# Exploring a nanobody interface with a bacterial nucleotidyltransferase domain

The target is a bacterial protein containing a polymerase beta nucleotidyltransferase domain. Its binding site is largely helical, combining aromatic side chains with acidic patches.

Target sequence: MQRLLTENIDRIRALCISYNVKSLFAFGSVCTDRFNEESDVDLLISFNPMEYGEYADTYFELAEKFENLLHRPVDLVTDKSLSNPYFIESINQTKTLIYGA

Starting binder, a 126-residue nanobody: AVQLQASGGGFVQPGGSLRLSCAASGFTSGIRVMGWFRQAPGKEREFVSAIYLRYGITYYADSVKGRFTISRDNSKNTVYLQMNSLRAEDTATYYCARSRRYHAFLIGRASGYDVWGQGTQVTVSS

All structures and outcomes here are computed, with no experimental backing. Numbering runs sequentially along each chain rather than following an antibody scheme. Each candidate is made from the parent, the best design so far, and every change is in the binder.

## 1. Ile31Tyr/Arg54Ser

The predicted interface for Ile31Tyr/Arg54Ser is far worse than the parent's. Ile31 in CDR1 has no steady target contact, while Arg54 in CDR2 forms salt bridges with target Asp40 and Asp42. Serine lacks that charge, but with no reliable pose and two changes, the cause stays open.

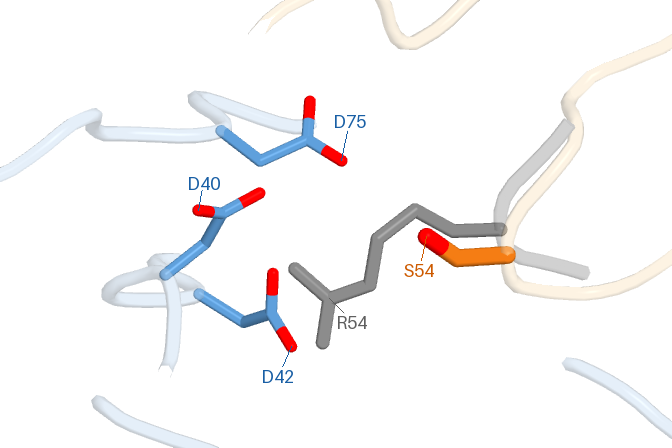
Arg54Ser, with the old side chain gray, the new one orange, and target Asp40, Asp42 and Asp75 blue. The close-ups each come from a single predicted structure, whose polar contacts are dashed; the text follows the consensus of the predictions, so the two can differ.

## 2. Arg54Lys/His103Tyr

With Arg54Lys/His103Tyr, predicted binding deteriorates. Lysine keeps the charge facing the target's aspartates but reaches less far. His103 in CDR3 hydrogen-bonds to target Tyr55 and lies against Tyr59 and Thr78, where a larger ring may fit poorly. The new contacts are uncertain.

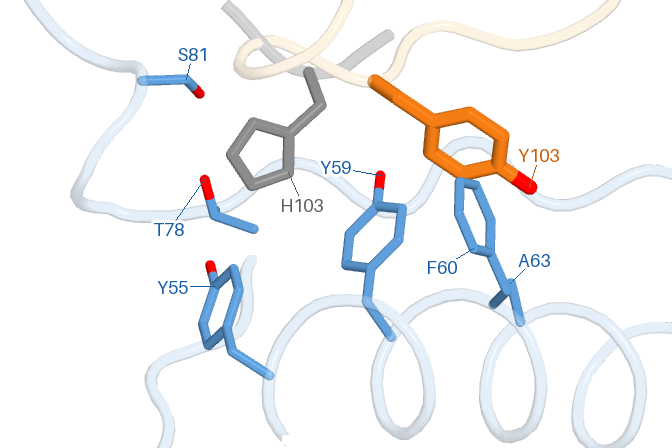
His103Tyr beside target Tyr55, Tyr59 and Thr78.

## 3. Tyr52Arg/Tyr102Gln

Tyr52Arg/Tyr102Gln shows a large loss in computed affinity. Binder Tyr52 hydrogen-bonds to target Asp75 and touches Phe87, while binder Tyr102 rests on target Ser81. Removing both rings may spoil the fit, although no dependable structure confirms this.

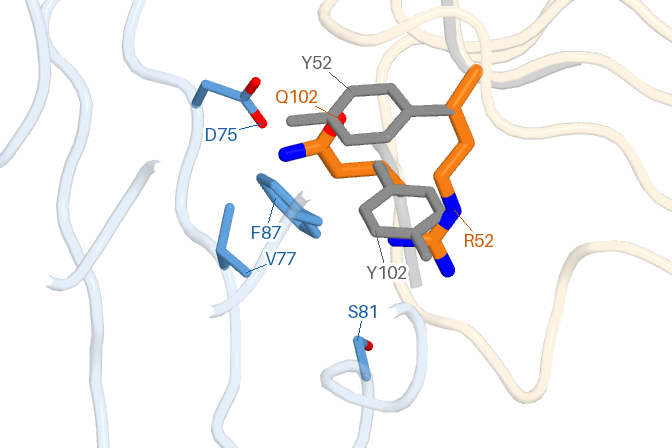
Tyr52Arg/Tyr102Gln overlaid on the parent's pose, near target Asp75, Ser81 and Phe87.

## 4. Arg54Ala/Phe105Gln

Arg54Ala/Phe105Gln yields a binder expected to grip far less firmly. Alanine cannot form Arg54's salt bridges, and glutamine replaces a ring lying against target Lys80. The candidate cannot be placed reliably, and neither change can be singled out.

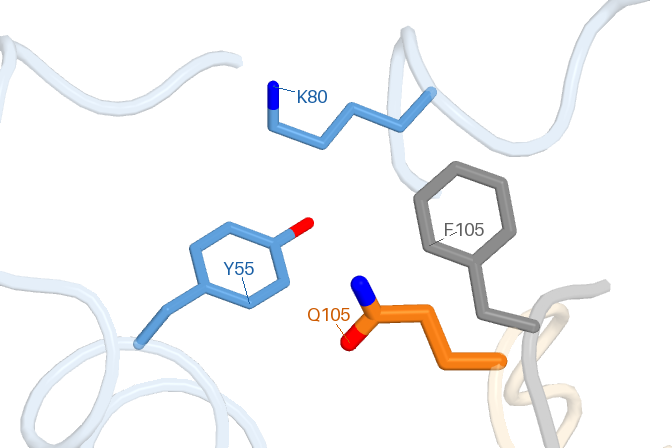
Phe105Gln overlaid on the parent's pose, near target Tyr55 and Lys80.

## 5. Arg101Tyr

With Arg101Tyr, the modelled binder appears to bind less tightly. Arginine does two jobs here, packing against target Tyr59, Phe60 and Ala63 while pairing with Glu64 and Glu67. The new pose is uncertain, but losing the positive charge is a plausible cause.

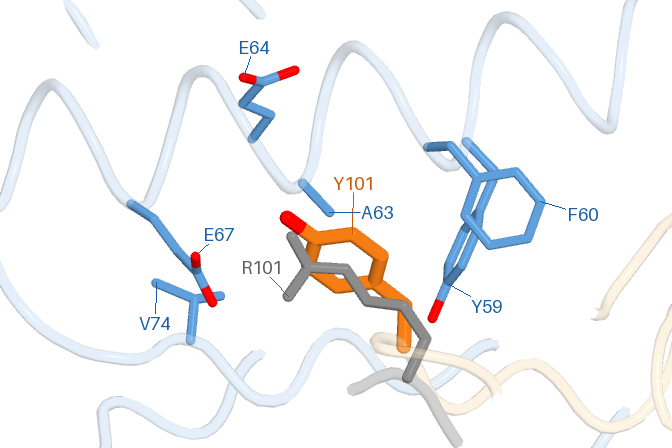
Arg101Tyr among target Tyr59, Phe60, Glu64 and Glu67.

## 6. Arg32Lys/Arg54Thr

The Arg32Lys/Arg54Thr candidate's predicted grip is much looser. Arg32 in CDR1 bridges target Asp40 and Asp75 and hydrogen-bonds to the Val74 backbone. Lysine may be unable to span these partners, and threonine removes a nearby charge. No trustworthy pose separates the effects.

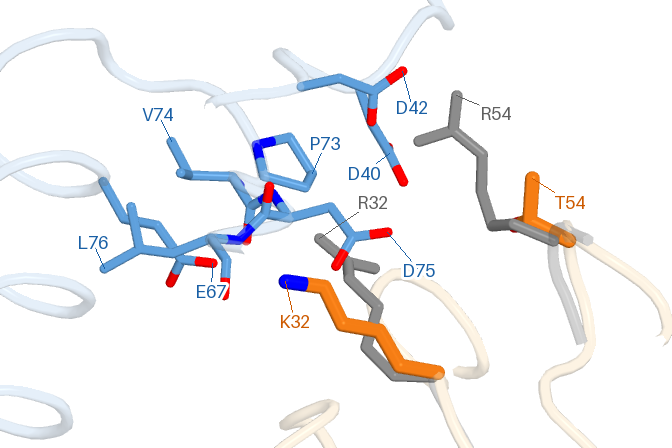
Arg32Lys/Arg54Thr overlaid on the parent's pose, near target Asp40, Asp42 and Asp75.

## 7. Ala104Pro

The computed interface for Ala104Pro is far worse. Ala104 sits against target Ser81 and hydrogen-bonds to it through the binder's backbone. Proline lacks an amide hydrogen and restricts loop shape, either of which could explain why no convincing pose emerges.

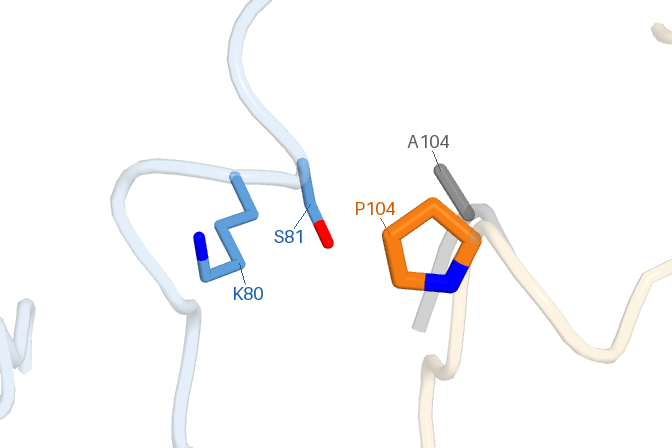
Ala104Pro overlaid on the parent's pose, near target Lys80 and Ser81.

## 8. His103Leu/Gly112Val

With His103Leu/Gly112Val, predicted binding improves, and this candidate replaces the starting design as parent. Leu103 gives up histidine's contacts with target Tyr55, keeps Tyr59 and Thr78, and adds Phe60. Val112 also reaches target Phe60, whereas glycine has no steady contact. Meanwhile, binder Phe105 shifts from target Lys80 to Tyr55. Covering the Phe60 ring with nonpolar side chains probably helps, though the credit belongs to the pair.

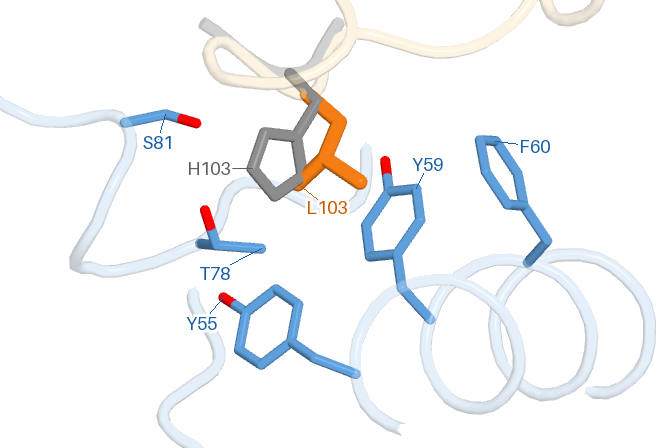
His103Leu beside target Tyr55, Tyr59, Phe60 and Thr78.

## 9. Tyr102Ile

Tyr102Ile brings a large loss in predicted affinity. The parent's Tyr102 lies against target Ser81 and hydrogen-bonds to that residue's backbone, while its own backbone bonds to target Tyr59. Shorter, branched isoleucine probably cannot preserve this arrangement, though its placement is unresolved.

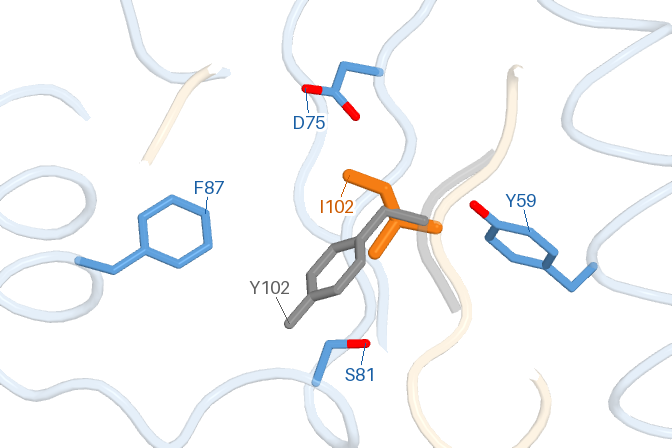
Tyr102Ile near target Tyr59, Ser81 and Phe87.

## 10. Arg32Met/Arg101Tyr

Arg32Met/Arg101Tyr yields a binder predicted to grip less firmly. Met32 still touches target Asp75, and Tyr101 still meets target Tyr59, Phe60 and Ala63, but both positions lose their salt bridges. Binder Arg100 also loses its bridge to target Glu64. The remaining packing seems insufficient to compensate.

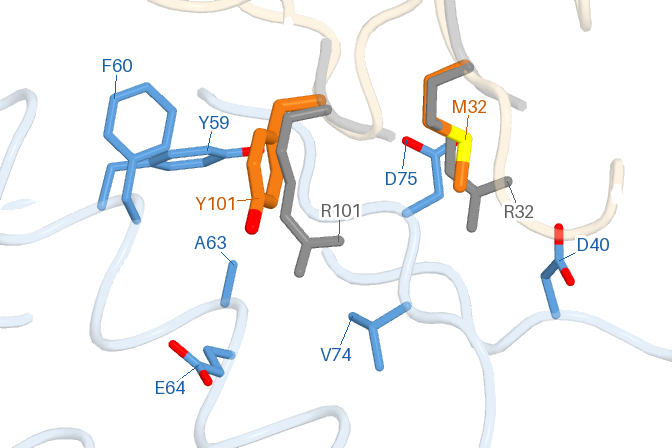
Arg32Met/Arg101Tyr with target Asp40, Phe60, Glu64 and Asp75.

## 11. Tyr52Asp/Arg101Ser

With Tyr52Asp/Arg101Ser, the modelled binder appears to bind far less tightly. Aspartate would put a negative charge beside target Asp75, and serine offers neither arginine's reach nor its attraction to the target's glutamates. Both are plausible penalties, but the pose is undetermined.

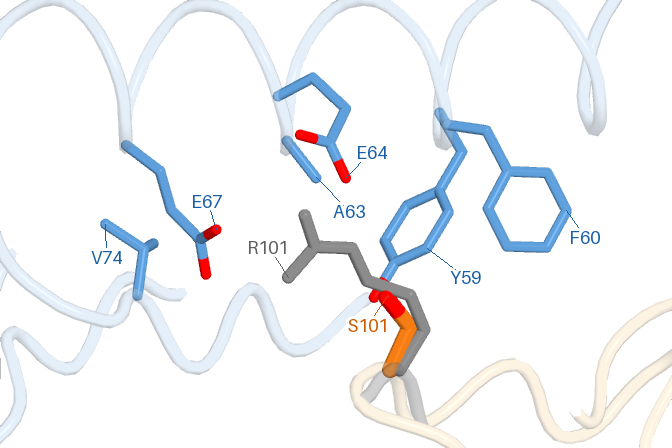
Arg101Ser overlaid on the parent's pose, near target Phe60, Glu64 and Glu67.

## 12. Arg54Ser/Phe105Glu

The Arg54Ser/Phe105Glu candidate's predicted grip is tighter, and both changes carry forward. Position 54 loses its salt bridge to target Asp42, with serine only grazing Asp75. At 105, a ring resting on target Tyr52 and Tyr55 becomes a glutamate that both touches and hydrogen-bonds to target Tyr55. That bond may offset the lost bridge. Arg54Ser also appears in candidate 1, a reminder that one paired result cannot settle a single change's value.

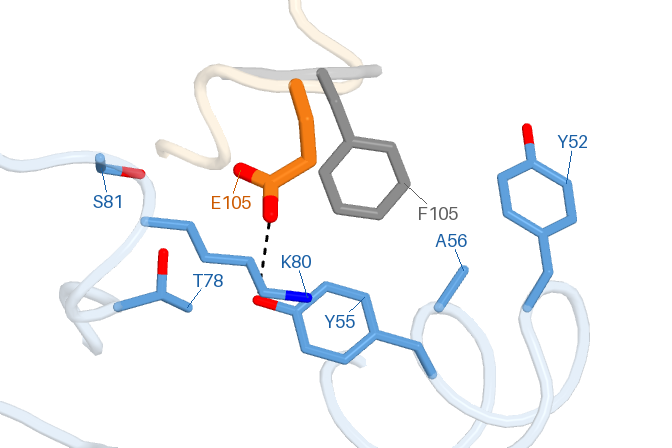
Phe105Glu beside target Tyr52, Tyr55 and Lys80.

## 13. Arg100Tyr/Tyr102Leu

The predicted interface for Arg100Tyr/Tyr102Leu is far worse. Tyrosine cannot reproduce Arg100's salt bridges to target Glu64 and Glu67, and leucine removes the ring against target Ser81. Without a credible pose, either remains suspect.

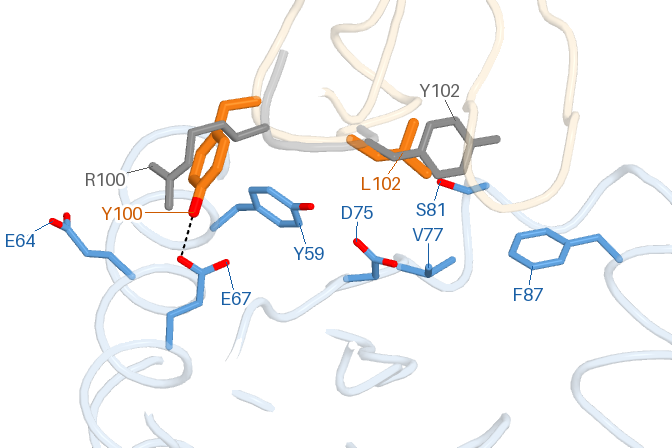
Arg100Tyr/Tyr102Leu with target Glu64, Glu67 and Ser81.

## 14. Arg101His/Tyr102Phe

With Arg101His/Tyr102Phe, computed binding deteriorates. His101 keeps target Tyr59 and Phe60 but loses Ala63 and the glutamates. Phe102 adds packing with target Val77 and Phe87 but loses the backbone hydrogen bond to Tyr59. The extra nonpolar contact apparently cannot repay these losses.

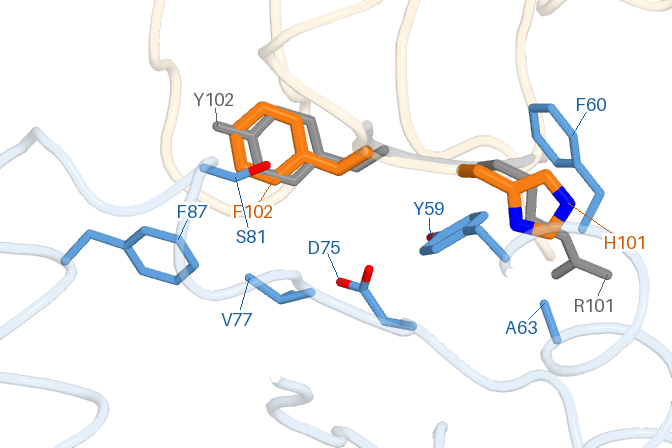
Arg101His/Tyr102Phe with target Tyr59, Phe60, Val77 and Phe87.

## 15. Arg32Glu/Tyr55Arg

Arg32Glu/Tyr55Arg shows a large loss in modelled affinity. Glu32 would face target Asp40 and Asp75, inviting repulsion, while the binder's Tyr55 ring is no longer available to target Phe87. No reliable structure shows which matters more.

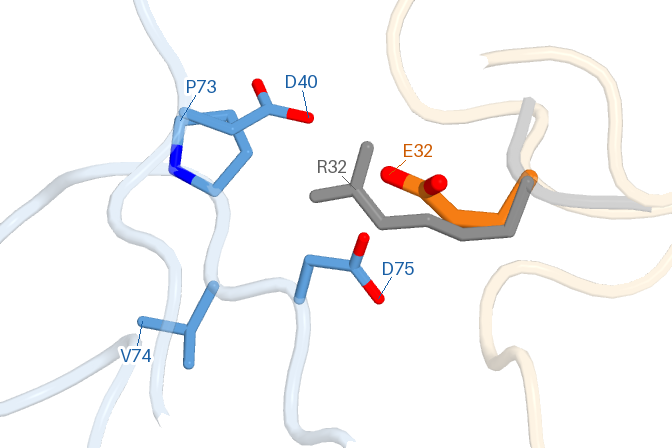
Arg32Glu near target Asp40, Val74 and Asp75.

## 16. Tyr52Phe

Tyr52Phe yields a binder expected to grip far less firmly. Removing just the hydroxyl costs the hydrogen bond to target Asp75, and the ring loses contact with Phe87. Elsewhere, contacts with target Val74, Asn84 and Glu64 slip, although binder Ser54 and Tyr55 gain hydrogen bonds. The hydroxyl may therefore help align the wider interface.

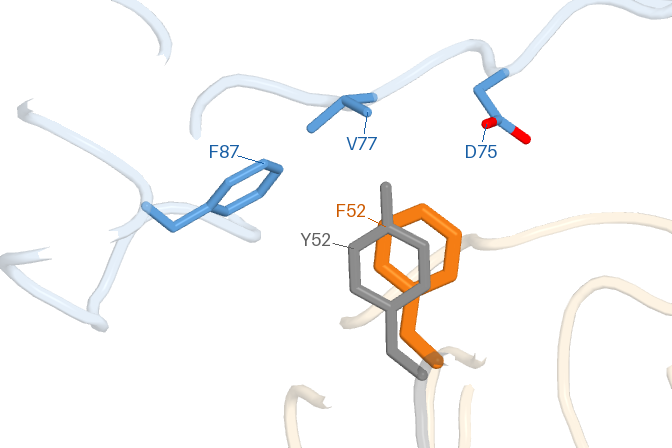
Tyr52Phe beside target Asp75, Val77 and Phe87.

## 17. Arg32Tyr

With Arg32Tyr, the modelled binder appears to bind more tightly and becomes the parent. Arginine's salt bridges and its bond to the target's Val74 backbone disappear. Tyrosine instead hydrogen-bonds to target Asp40 and lies across Asp40, Val74 and Asp75, while binder Tyr102 gains contact with target Val77. A broad ring with a polar tip seems to suit this acidic patch better than a positive charge does.

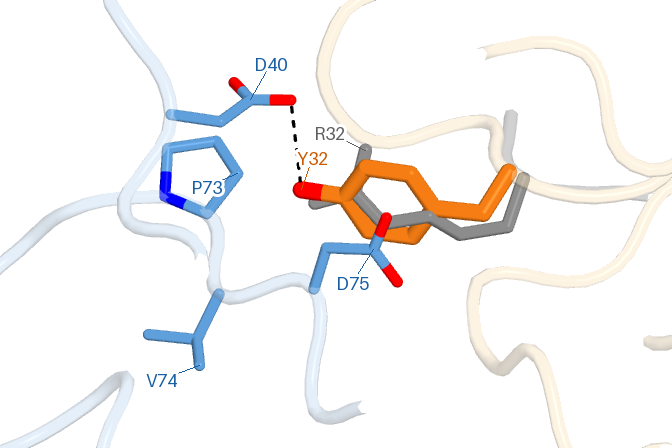
Arg32Tyr beside target Asp40, Val74 and Asp75.

## 18. Arg101Phe/Leu103Val

The Arg101Phe/Leu103Val candidate's predicted grip is looser. Phe101 preserves arginine's packing without its salt bridges. The shorter Val103 retains target Tyr59 but no longer reaches Phe60 or Thr78, so both charge and reach may contribute.

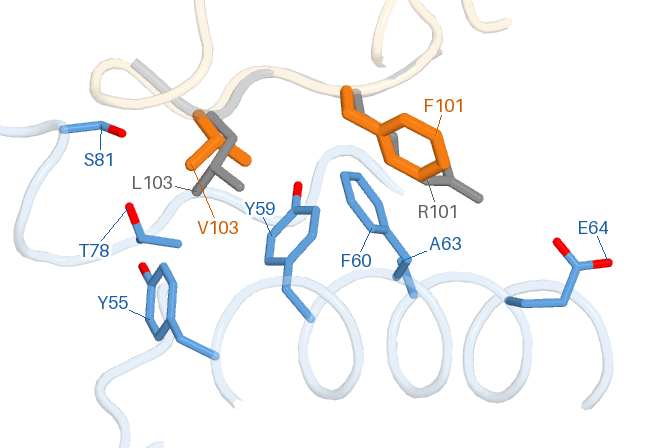
Arg101Phe/Leu103Val with target Tyr59, Phe60, Glu64 and Thr78.

## 19. Tyr32Arg/Arg101Tyr

The computed interface for Tyr32Arg/Arg101Tyr is worse, so the parent stays. Arg32 recovers its salt bridges but reverses candidate 17's favorable change. Tyr101 keeps the packing and hydrogen-bonds to target Glu64, probably a weak substitute for bridging Glu64 and Glu67.

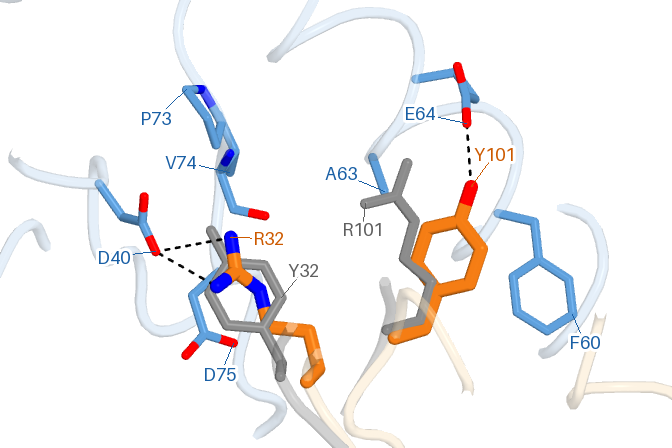
Tyr32Arg/Arg101Tyr with target Asp40, Phe60, Glu64 and Asp75.

## What this target wants from a binder

The best design is candidate 17, carrying Arg32Tyr/Arg54Ser/His103Leu/Phe105Glu/Gly112Val. It is predicted to bind far better than the start, with a confidently modelled interface.

Final sequence: AVQLQASGGGFVQPGGSLRLSCAASGFTSGIYVMGWFRQAPGKEREFVSAIYLSYGITYYADSVKGRFTISRDNSKNTVYLQMNSLRAEDTATYYCARSRRYLAELIGRASVYDVWGQGTQVTVSS

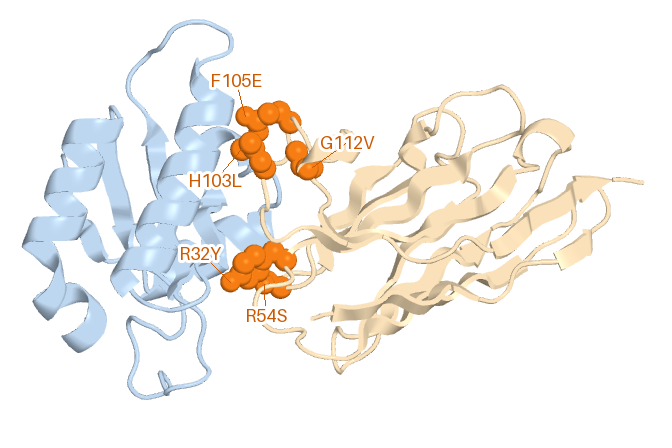
The final complex, with the target pale blue, the binder pale orange, and side chains that differ from the start as orange spheres.

At the target's Asp40 and Asp75 patch, the predictions favor tyrosines at binder positions 32 and 52, combining packing with hydrogen bonds. At target Glu64 and Glu67, they favor positive charge from binder Arg100 and Arg101. Every candidate replacing Arg101 fares worse, even when its packing survives.

Around target Phe60, they favor nonpolar side chains, supplied by binder Leu103, Leu106 and Val112. Binder Tyr102 and Ala104 hold CDR3 against target Ser81, while binder Tyr55 and Ile57 cover target Phe87. The binder's Ser54 and Glu105 are supported only as a pair.

The predictions argue against removing the hydroxyl at binder position 52, replacing the ring at 102 or putting proline at 104. Less directly, paired changes warn against acidic residues at 32 or 52 and a shorter side chain at 103.